The target is a protein of the polyketide cyclase/dehydrase/lipid transport family. Its binding site is a largely helical surface, with hydrophobic side chains bordered by polar ones.

Target sequence: MKIKVERTGGIAAMTRVWTVDARTDSDLSQWQPILEACPWDAVPSTPRAAAAAFEAPQPDRFIYSITAGQRRAALPEQALTGPWRILVDTARAASEQSAGAFRPGPDDDAEAGSPS

The starting design was a three-helix minibinder of 63 residues: MPYFSPEARILLRILAAIFKNSGNKLFARIILRAALQNFDPEEREKIIRAFRELIEEAERAAQ

In silico complex, binder last:
């Protein structure tokens, strides 16, 4: 299963894409709680439908387009809350980790005094 | 006992379900680290404490 998060907008109207390939049964088991927590039927499935369903476009906000297998969702940044925020943040983090073999940077320093 | 915001409750529920489904502590920590940036420092501490309890419970269940 492929999970794709596309973020479009901001000042430069830039597009960023994060892709995760959840291939094994273990991968699918990890992602399933997040995906099931998201109310896919309660949100538009395309950025065009999201623009119509939410308030008038704001020039400096982001719109997120999310796919997970056959499930599709599109939300403006201000609607990216709860399980949607978790899904997007997790997909971004997972995509960036698969690009490097080791964890470069200070992400474990945020917990330096008390890692779990 | 501690009050959690609706967003924090959703996060903790997802983390608990991940442990139940897979037991993958590394994946759960990735989620937690990414999501904590969206909370106040005070609420972050409460969430971290609750997450530690989830890990300890999961480790006992794995023995």
């Amino acid at each position: 299963m492929k999970i794709k998060v596309e973020r479009t907008g901001g000042i430069a109207a830039m597009t960023r894409v994060w892709t995760v390939d959840a291939r094994t049964d273990s991968d699918l088991s990890q992602w399933q709680p997040i995906l099931e927590a998201c109310p896919w039927d309660a949100v538009p499935s395309t950025p065009r439908a999201a623009a119509a369903a939410f308030e008038a476009p704001q020039p400096d906000r982001f719109i997120y387009s999310i796919t997970a297998g056959q499930r599709r969702a599109a939300l403006p940044e201000q609607a990216l809350t709860g399980p949607w925020r978790i899904l997007v943040d997790t997909a971004r983090a997972a995509s960036e980790q698969s690009a490097g073999a080791f964890r470069p940077g200070p992400d474990d320093d945020a917990e330096a005094g008390s890692p779990s | 006992m501690p009050y959690f915001s609706p967003e924090a409750r959703i996060l903790l529920r997802i983390l608990a379900a991940i442990f139940k489904n897979s037991g993958n502590k590394l994946f759960a920590r990735i989620i937690l680290r990414a999501a904590l940036q969206n909370f106040d420092p005070e609420e972050r501490e409460k969430i971290i404490r609750a997450f530690r309890e989830l890990i300890e419970e999961a480790e006992r269940a794995a023995q």

All structures and binding outcomes here were computed, and none was measured. Each variant was built on the current lead, the best design up to that point, and every edit was in the binder.

## Variant 1: positions 21 and 48

Asn21 to Leu changed a first-helix residue that grazed target Ser29 and Pro33, while Ile48 to Ala lay off the interface in the third helix. The pair was predicted to be unfavorable for binding. No reliable pose emerged to show which edit was responsible.

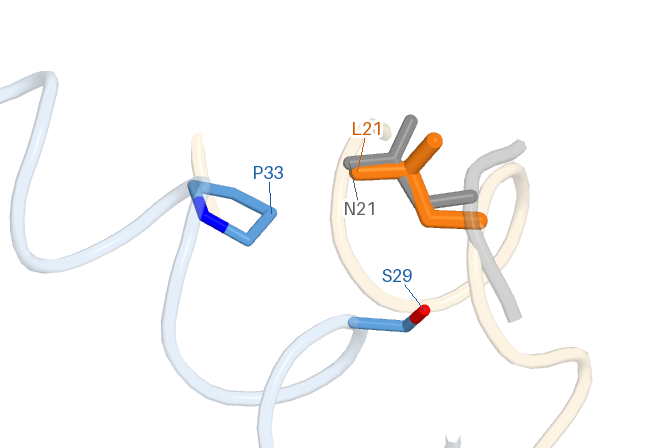
Asn21 to Leu, with the old side chain gray, the new one orange, and target Ser29 and Pro33 blue. Here and below, any dashes link polar atoms that lie close in one sampled model; only those that persist from model to model count as bonds in the text.

## Variant 2: positions 34 and 52

Ala34 to Thr altered a second-helix contact with target Asp89, alongside Arg52 to Leu off the interface. The variant was predicted to bind about as well as the current lead and was not kept. Thr34 still met Asp89, suggesting room for a small branch, though binder Ile30 lost target Gln97.

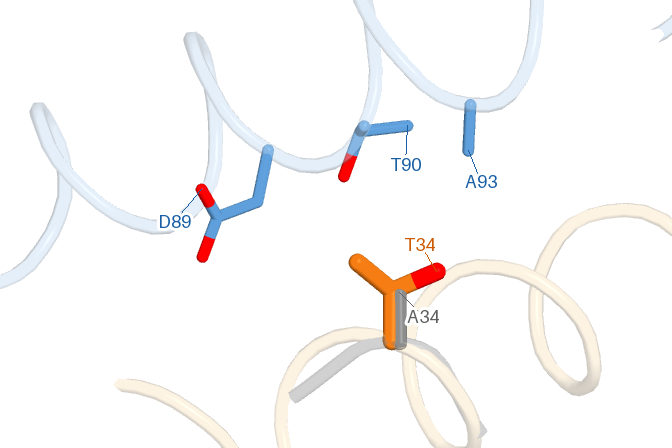
Ala34 to Thr near target Asp89, Thr90 and Ala93, with the old binder overlaid on the new pose.

## Variant 3: positions 14 and 30

Ile14 to Met replaced a first-helix residue nestled against target Ile34, Ala37 and Ile86, and Ile30 to Tyr replaced a second-helix contact with target Gln97. The predicted outcome was a loss of affinity. The binder's placement became uncertain, perhaps because the longer side chains fitted poorly.

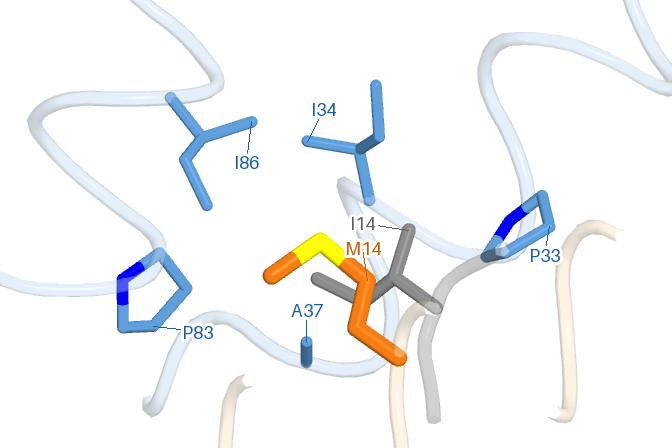
Ile14 to Met among target Ile34, Ala37 and Ile86.

## Variant 4: positions 10 and 48

Ile10 to Asp changed a first-helix residue resting on target Gly82, Pro83 and Ile86, with Ile48 to Arg outside the interface. The computed effect was unfavorable. There was no dependable pose, but a carboxylate would plausibly be costly against that nonpolar patch.

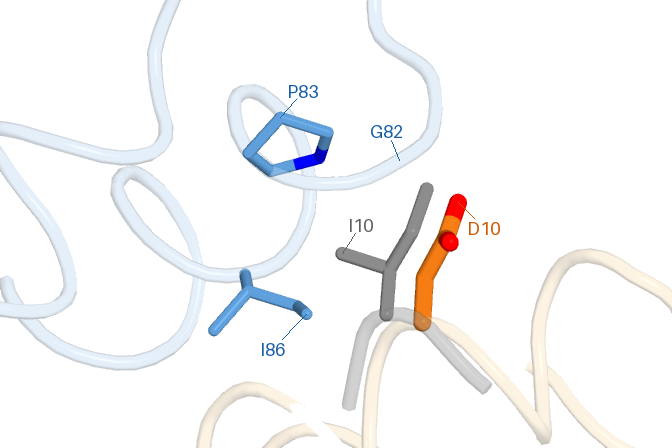
Ile10 to Asp beside target Gly82, Pro83 and Ile86.

## Variant 5: positions 11 and 29

Leu11 to Gly removed a side chain lying against target Ile86, and Arg29 to Met changed one with no lasting contact. This was predicted to be a far worse binder than the current lead. Its pose was unresolved, though glycine may both leave a hole and loosen the first helix.

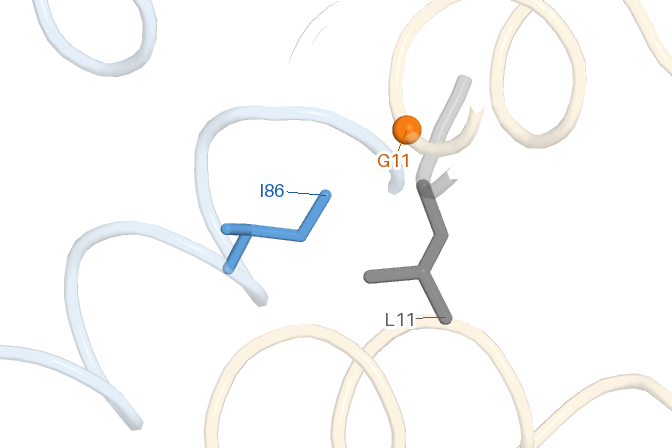
Leu11 to Gly beside target Ile86.

## Variant 6: positions 26 and 31

Leu26 to Arg and Ile31 to Thr both fell in the second helix. Leu26 had no regular partner, whereas Ile31 pressed on target Ile34 and Thr90. The prediction was a large gain of affinity, and both edits were carried forward.

Arg26 only brushed target Gln97, and Thr31 sat lightly against target Ile34, Ile86 and Thr90. Elsewhere, binder Ile18 reached target Ile34 and binder Asn21 hydrogen-bonded to the backbone of target Ser29, while binder Asn24 stopped packing against target Gln30. A smaller residue at 31 may have let the first helix settle closer, although neither edit was tested alone.

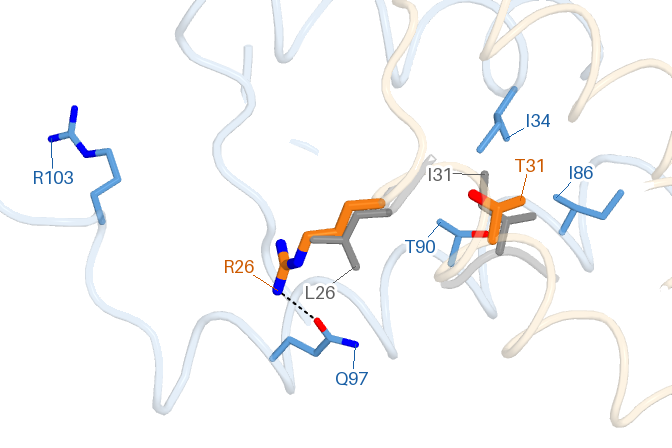
Ile31 to Thr and Leu26 to Arg, with target Ile34, Ile86, Thr90 and Gln97.

## Variant 7: positions 7 and 38

Glu7 to Arg replaced a residue hydrogen-bonded to the backbone of target Gly82. Asn38 to Thr replaced one that leaned on target Arg85 and hydrogen-bonded to Asp89. Together they were modelled as strongly unfavorable. Neither new residue held a contact, and binder Asn21 lost its bond to target Ser29, so missing hydrogen bonds are a likely cause.

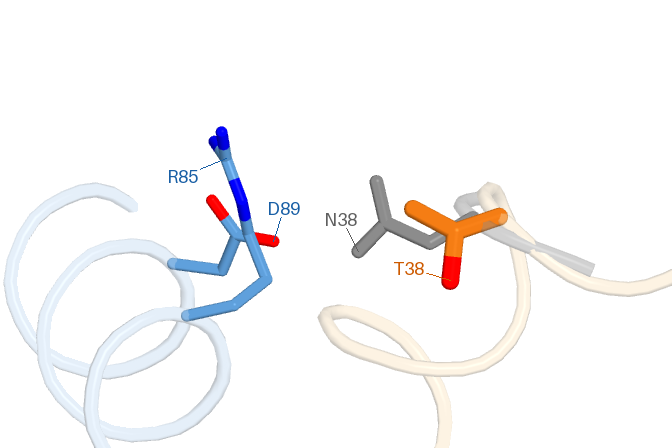
Asn38 to Thr near target Arg85 and Asp89.

## Variant 8: positions 14 and 22

Ile14 to Thr changed the residue facing target Ile34, Ala37, Pro83 and Ile86, and Ser22 to Ala changed one touching target Ser29 and Gln30. The variant was predicted to bind worse than the current lead. Ala22 kept its contacts, but Thr14 lost Ala37 and Pro83, probably being too short and polar for this hydrophobic spot.

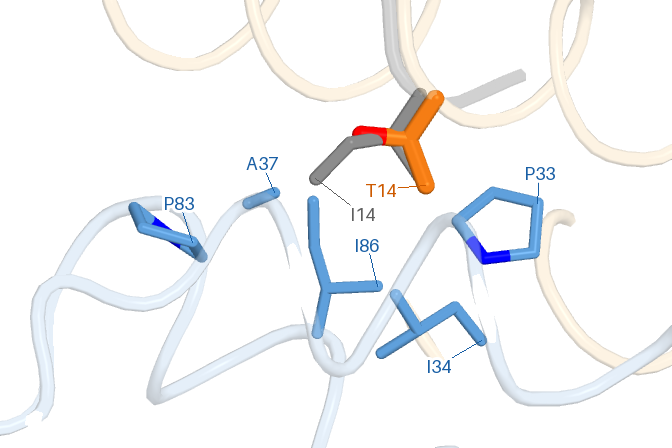
Ile14 to Thr among target Ile34, Ala37, Pro83 and Ile86.

## Variant 9: positions 30 and 31

Ile30 to Leu altered the contact with target Gln97, and Thr31 to Val swapped a hydroxyl for a methyl beside target Ile34, Ile86 and Thr90. The predicted outcome was a gain of affinity, and both edits joined the current lead. Leu30 now lay on target Ala93 and Ala94, while Val31 kept the same light contacts. Leucine's shape may suit the surface those small alanines leave open.

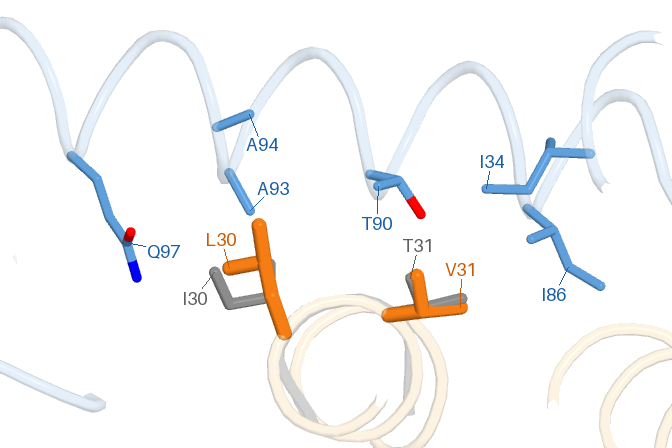
Ile30 to Leu and Thr31 to Val, with target Thr90, Ala93, Ala94 and Gln97.

## Variant 10: positions 11 and 34

Leu11 to Val shortened the side chain on target Ile86, and Ala34 to Phe enlarged the one on target Asp89. The computed effect was strongly unfavorable. Val11 scarcely reached Ile86. Phe34 added target Ala93, but contacts with target Gly82, Arg85 and Ala94 slipped elsewhere, so the ring may have nudged the binder out of position.

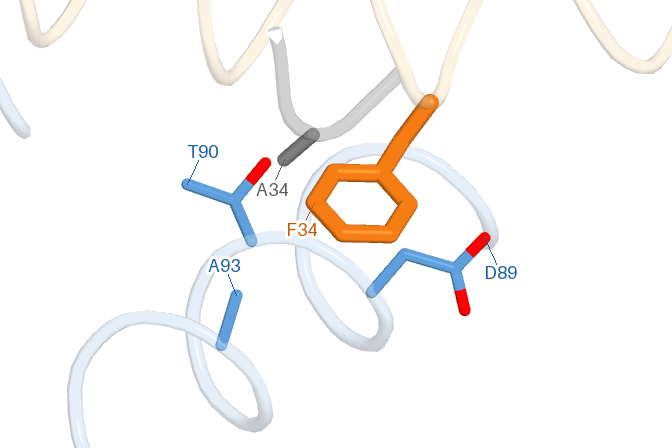
Ala34 to Phe near target Asp89, Thr90 and Ala93.

## Variant 11: positions 10 and 11

Ile10 to Val trimmed the residue on target Gly82 and Pro83, and Leu11 to Arg replaced the one on target Ile86. Predicted binding was far worse than the current lead's. No trustworthy pose was found, but a charge against Ile86 is a plausible culprit.

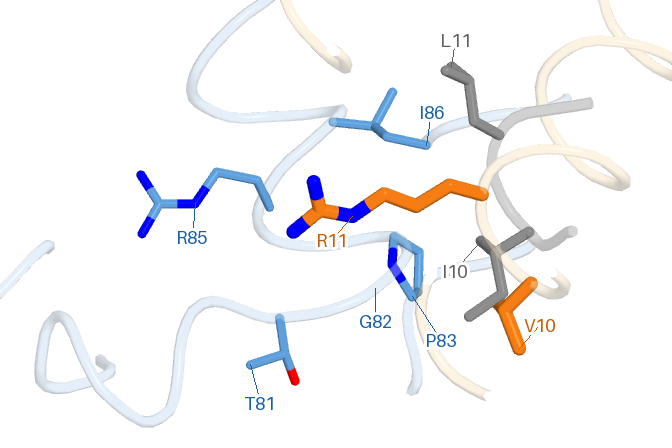
Leu11 to Arg and Ile10 to Val, with target Gly82, Pro83 and Ile86.

## Variant 12: positions 19 and 37

Phe19 to Leu changed a first-helix residue off the interface, and Gln37 to Pro changed one late in the second helix that skimmed target Asp89. The prediction was a gain of affinity, and both edits were kept. Neither new residue steadily touched the target, so the contacts do not explain the gain.

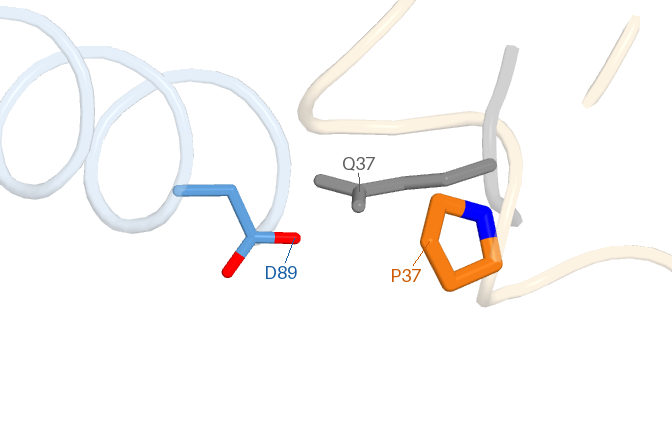
Gln37 to Pro near target Asp89.

## Variant 13: positions 18 and 29

Ile18 to Tyr put a ring where the first helix met target Pro33 and Ile34, with Arg29 to Tyr off the interface. The pair was predicted to be strongly unfavorable. Tyr18 kept those contacts and hydrogen-bonded to the backbone of target Gln30. However, binder Ile14 lost target Ile34, and binder Asn21 and Ser22 lost contacts with target Ser29, suggesting that the ring displaced its neighbors.

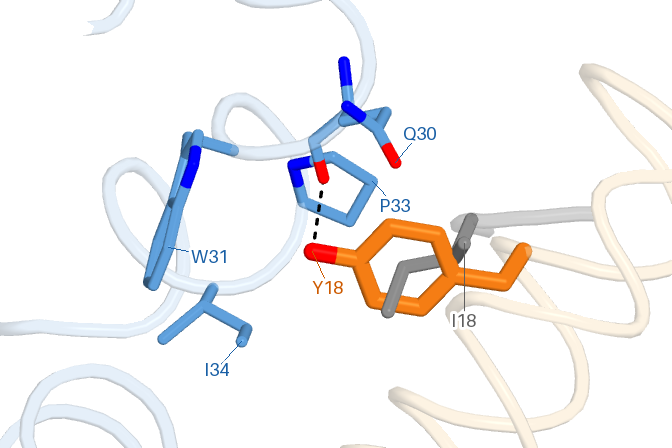
Ile18 to Tyr beside target Gln30, Pro33 and Ile34.

## Variant 14: positions 26 and 34

Arg26 to Phe replaced a residue now grazing target Asp107 and Asp109, and Ala34 to Arg lengthened the one on target Asp89. Modelled binding roughly matched the current lead, which stayed in place. Phe26 had no stable partner, while Arg34 touched target Asp89 and Ala93 and formed a salt bridge with Glu96. That bridge may be worth little near solvent, or the edits may have offset each other.

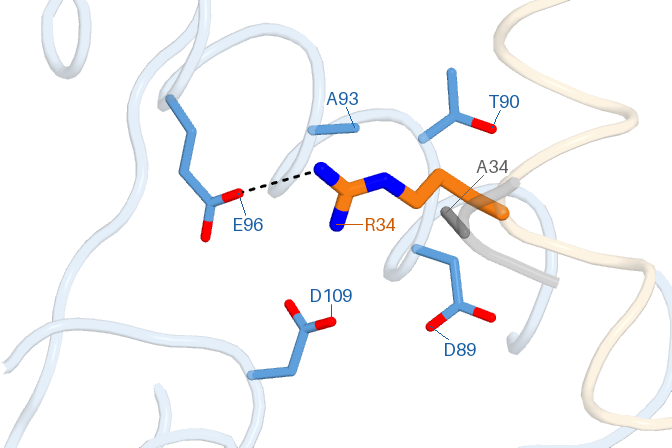
Ala34 to Arg near target Asp89, Ala93 and Glu96.

## Variant 15: positions 31 and 55

Val31 to Thr restored a hydroxyl where valine now rested on target Thr90, with Ile55 to Val off the interface. Predicted affinity was essentially unchanged, and neither edit was kept. Thr31 lightly touched target Ile34, Ile86 and Thr90. Size seems to matter more than polarity here, which hints that Leu30 drove the gain in variant 9.

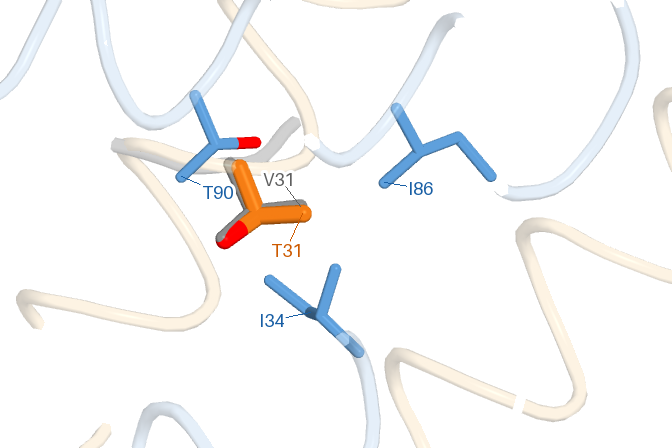
Val31 to Thr among target Ile34, Ile86 and Thr90.

## Variant 16: positions 27 and 29

Phe27 to Leu removed a second-helix ring lodged among target Gln30, Trp31, Ile34 and Thr90, alongside Arg29 to Val off the interface. The computed effect was strongly unfavorable. Leu27 kept Gln30 and Trp31, with a backbone hydrogen bond to the former, but lost Ile34 and Thr90. Binder Asn24 also lost its bond to target Gln30. The ring probably spans a gap that leucine cannot.

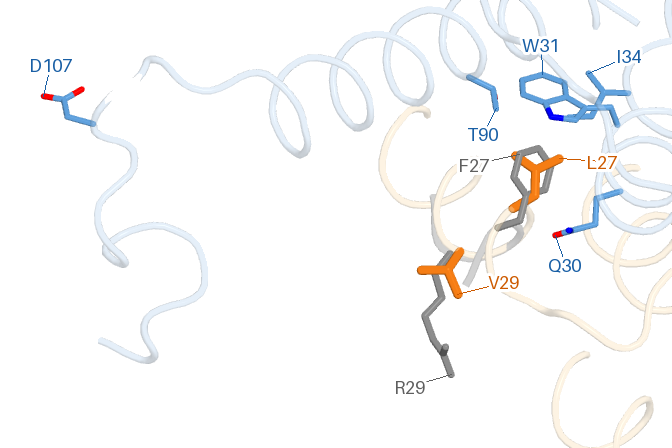
Phe27 to Leu and Arg29 to Val, with target Gln30, Trp31, Ile34 and Thr90.

## Variant 17: positions 14 and 26

Ile14 to Leu reshaped the residue on target Ile34, Ala37 and Ile86, and Arg26 to Asn removed the charge near target Asp107 and Asp109. The variant was predicted to bind about as well as the current lead and was not kept. Leu14 held its contacts and added target Pro33, while Asn26 made none that lasted. An equally sized hydrophobe apparently serves at 14, and Arg26 looks dispensable.

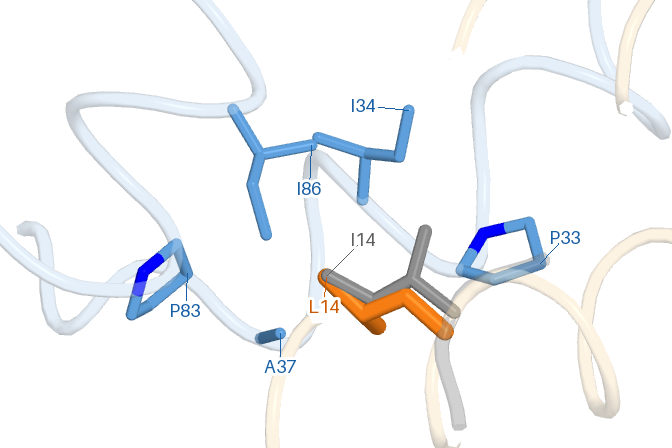
Ile14 to Leu among target Pro33, Ile34, Ala37 and Ile86.

## What this target wants

The best design overall was variant 12, predicted to bind far better than the start. It carried Phe19 to Leu, Leu26 to Arg, Ile30 to Leu, Ile31 to Val and Gln37 to Pro.

Final sequence: MPYFSPEARILLRILAAILKNSGNKRFARLVLRAALPNFDPEEREKIIRAFRELIEEAERAAQ

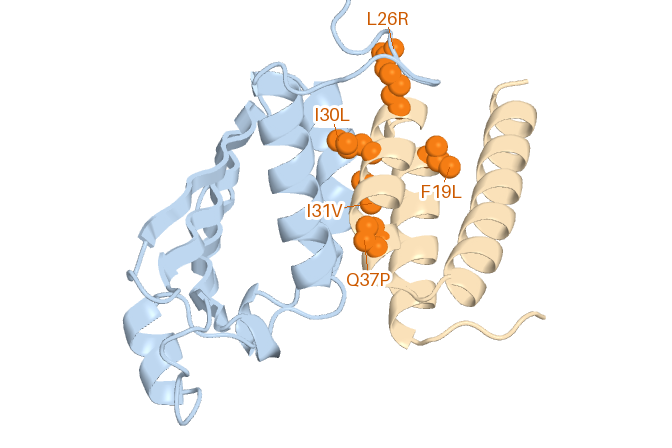
The final complex, with the target pale blue, the binder pale orange, and side chains that differ from the start as orange spheres.

The predictions favor branched hydrophobic residues along the binder's first helix, where Ile10, Leu11, Ile or Leu at 14, and Ile18 cover the target around Pro33, Ile34, Pro83 and Ile86. On the second helix they favor an aromatic ring at 27, leucine at 30 against target Ala93 and Ala94, and a compact valine or threonine at 31. At the rim, they favor keeping the hydrogen bonds from binder Asn21, Asn24 and Asn38 to target Ser29, Gln30 and Asp89, respectively.

Because the edits came in pairs, blame for any one is an inference. Still, the predictions argue against charge at binder positions 10 and 11, smaller side chains at 11, 14 and 27, and aromatic rings at 18, 30 and 34. A new contact is unlikely to help if it costs the ones around it.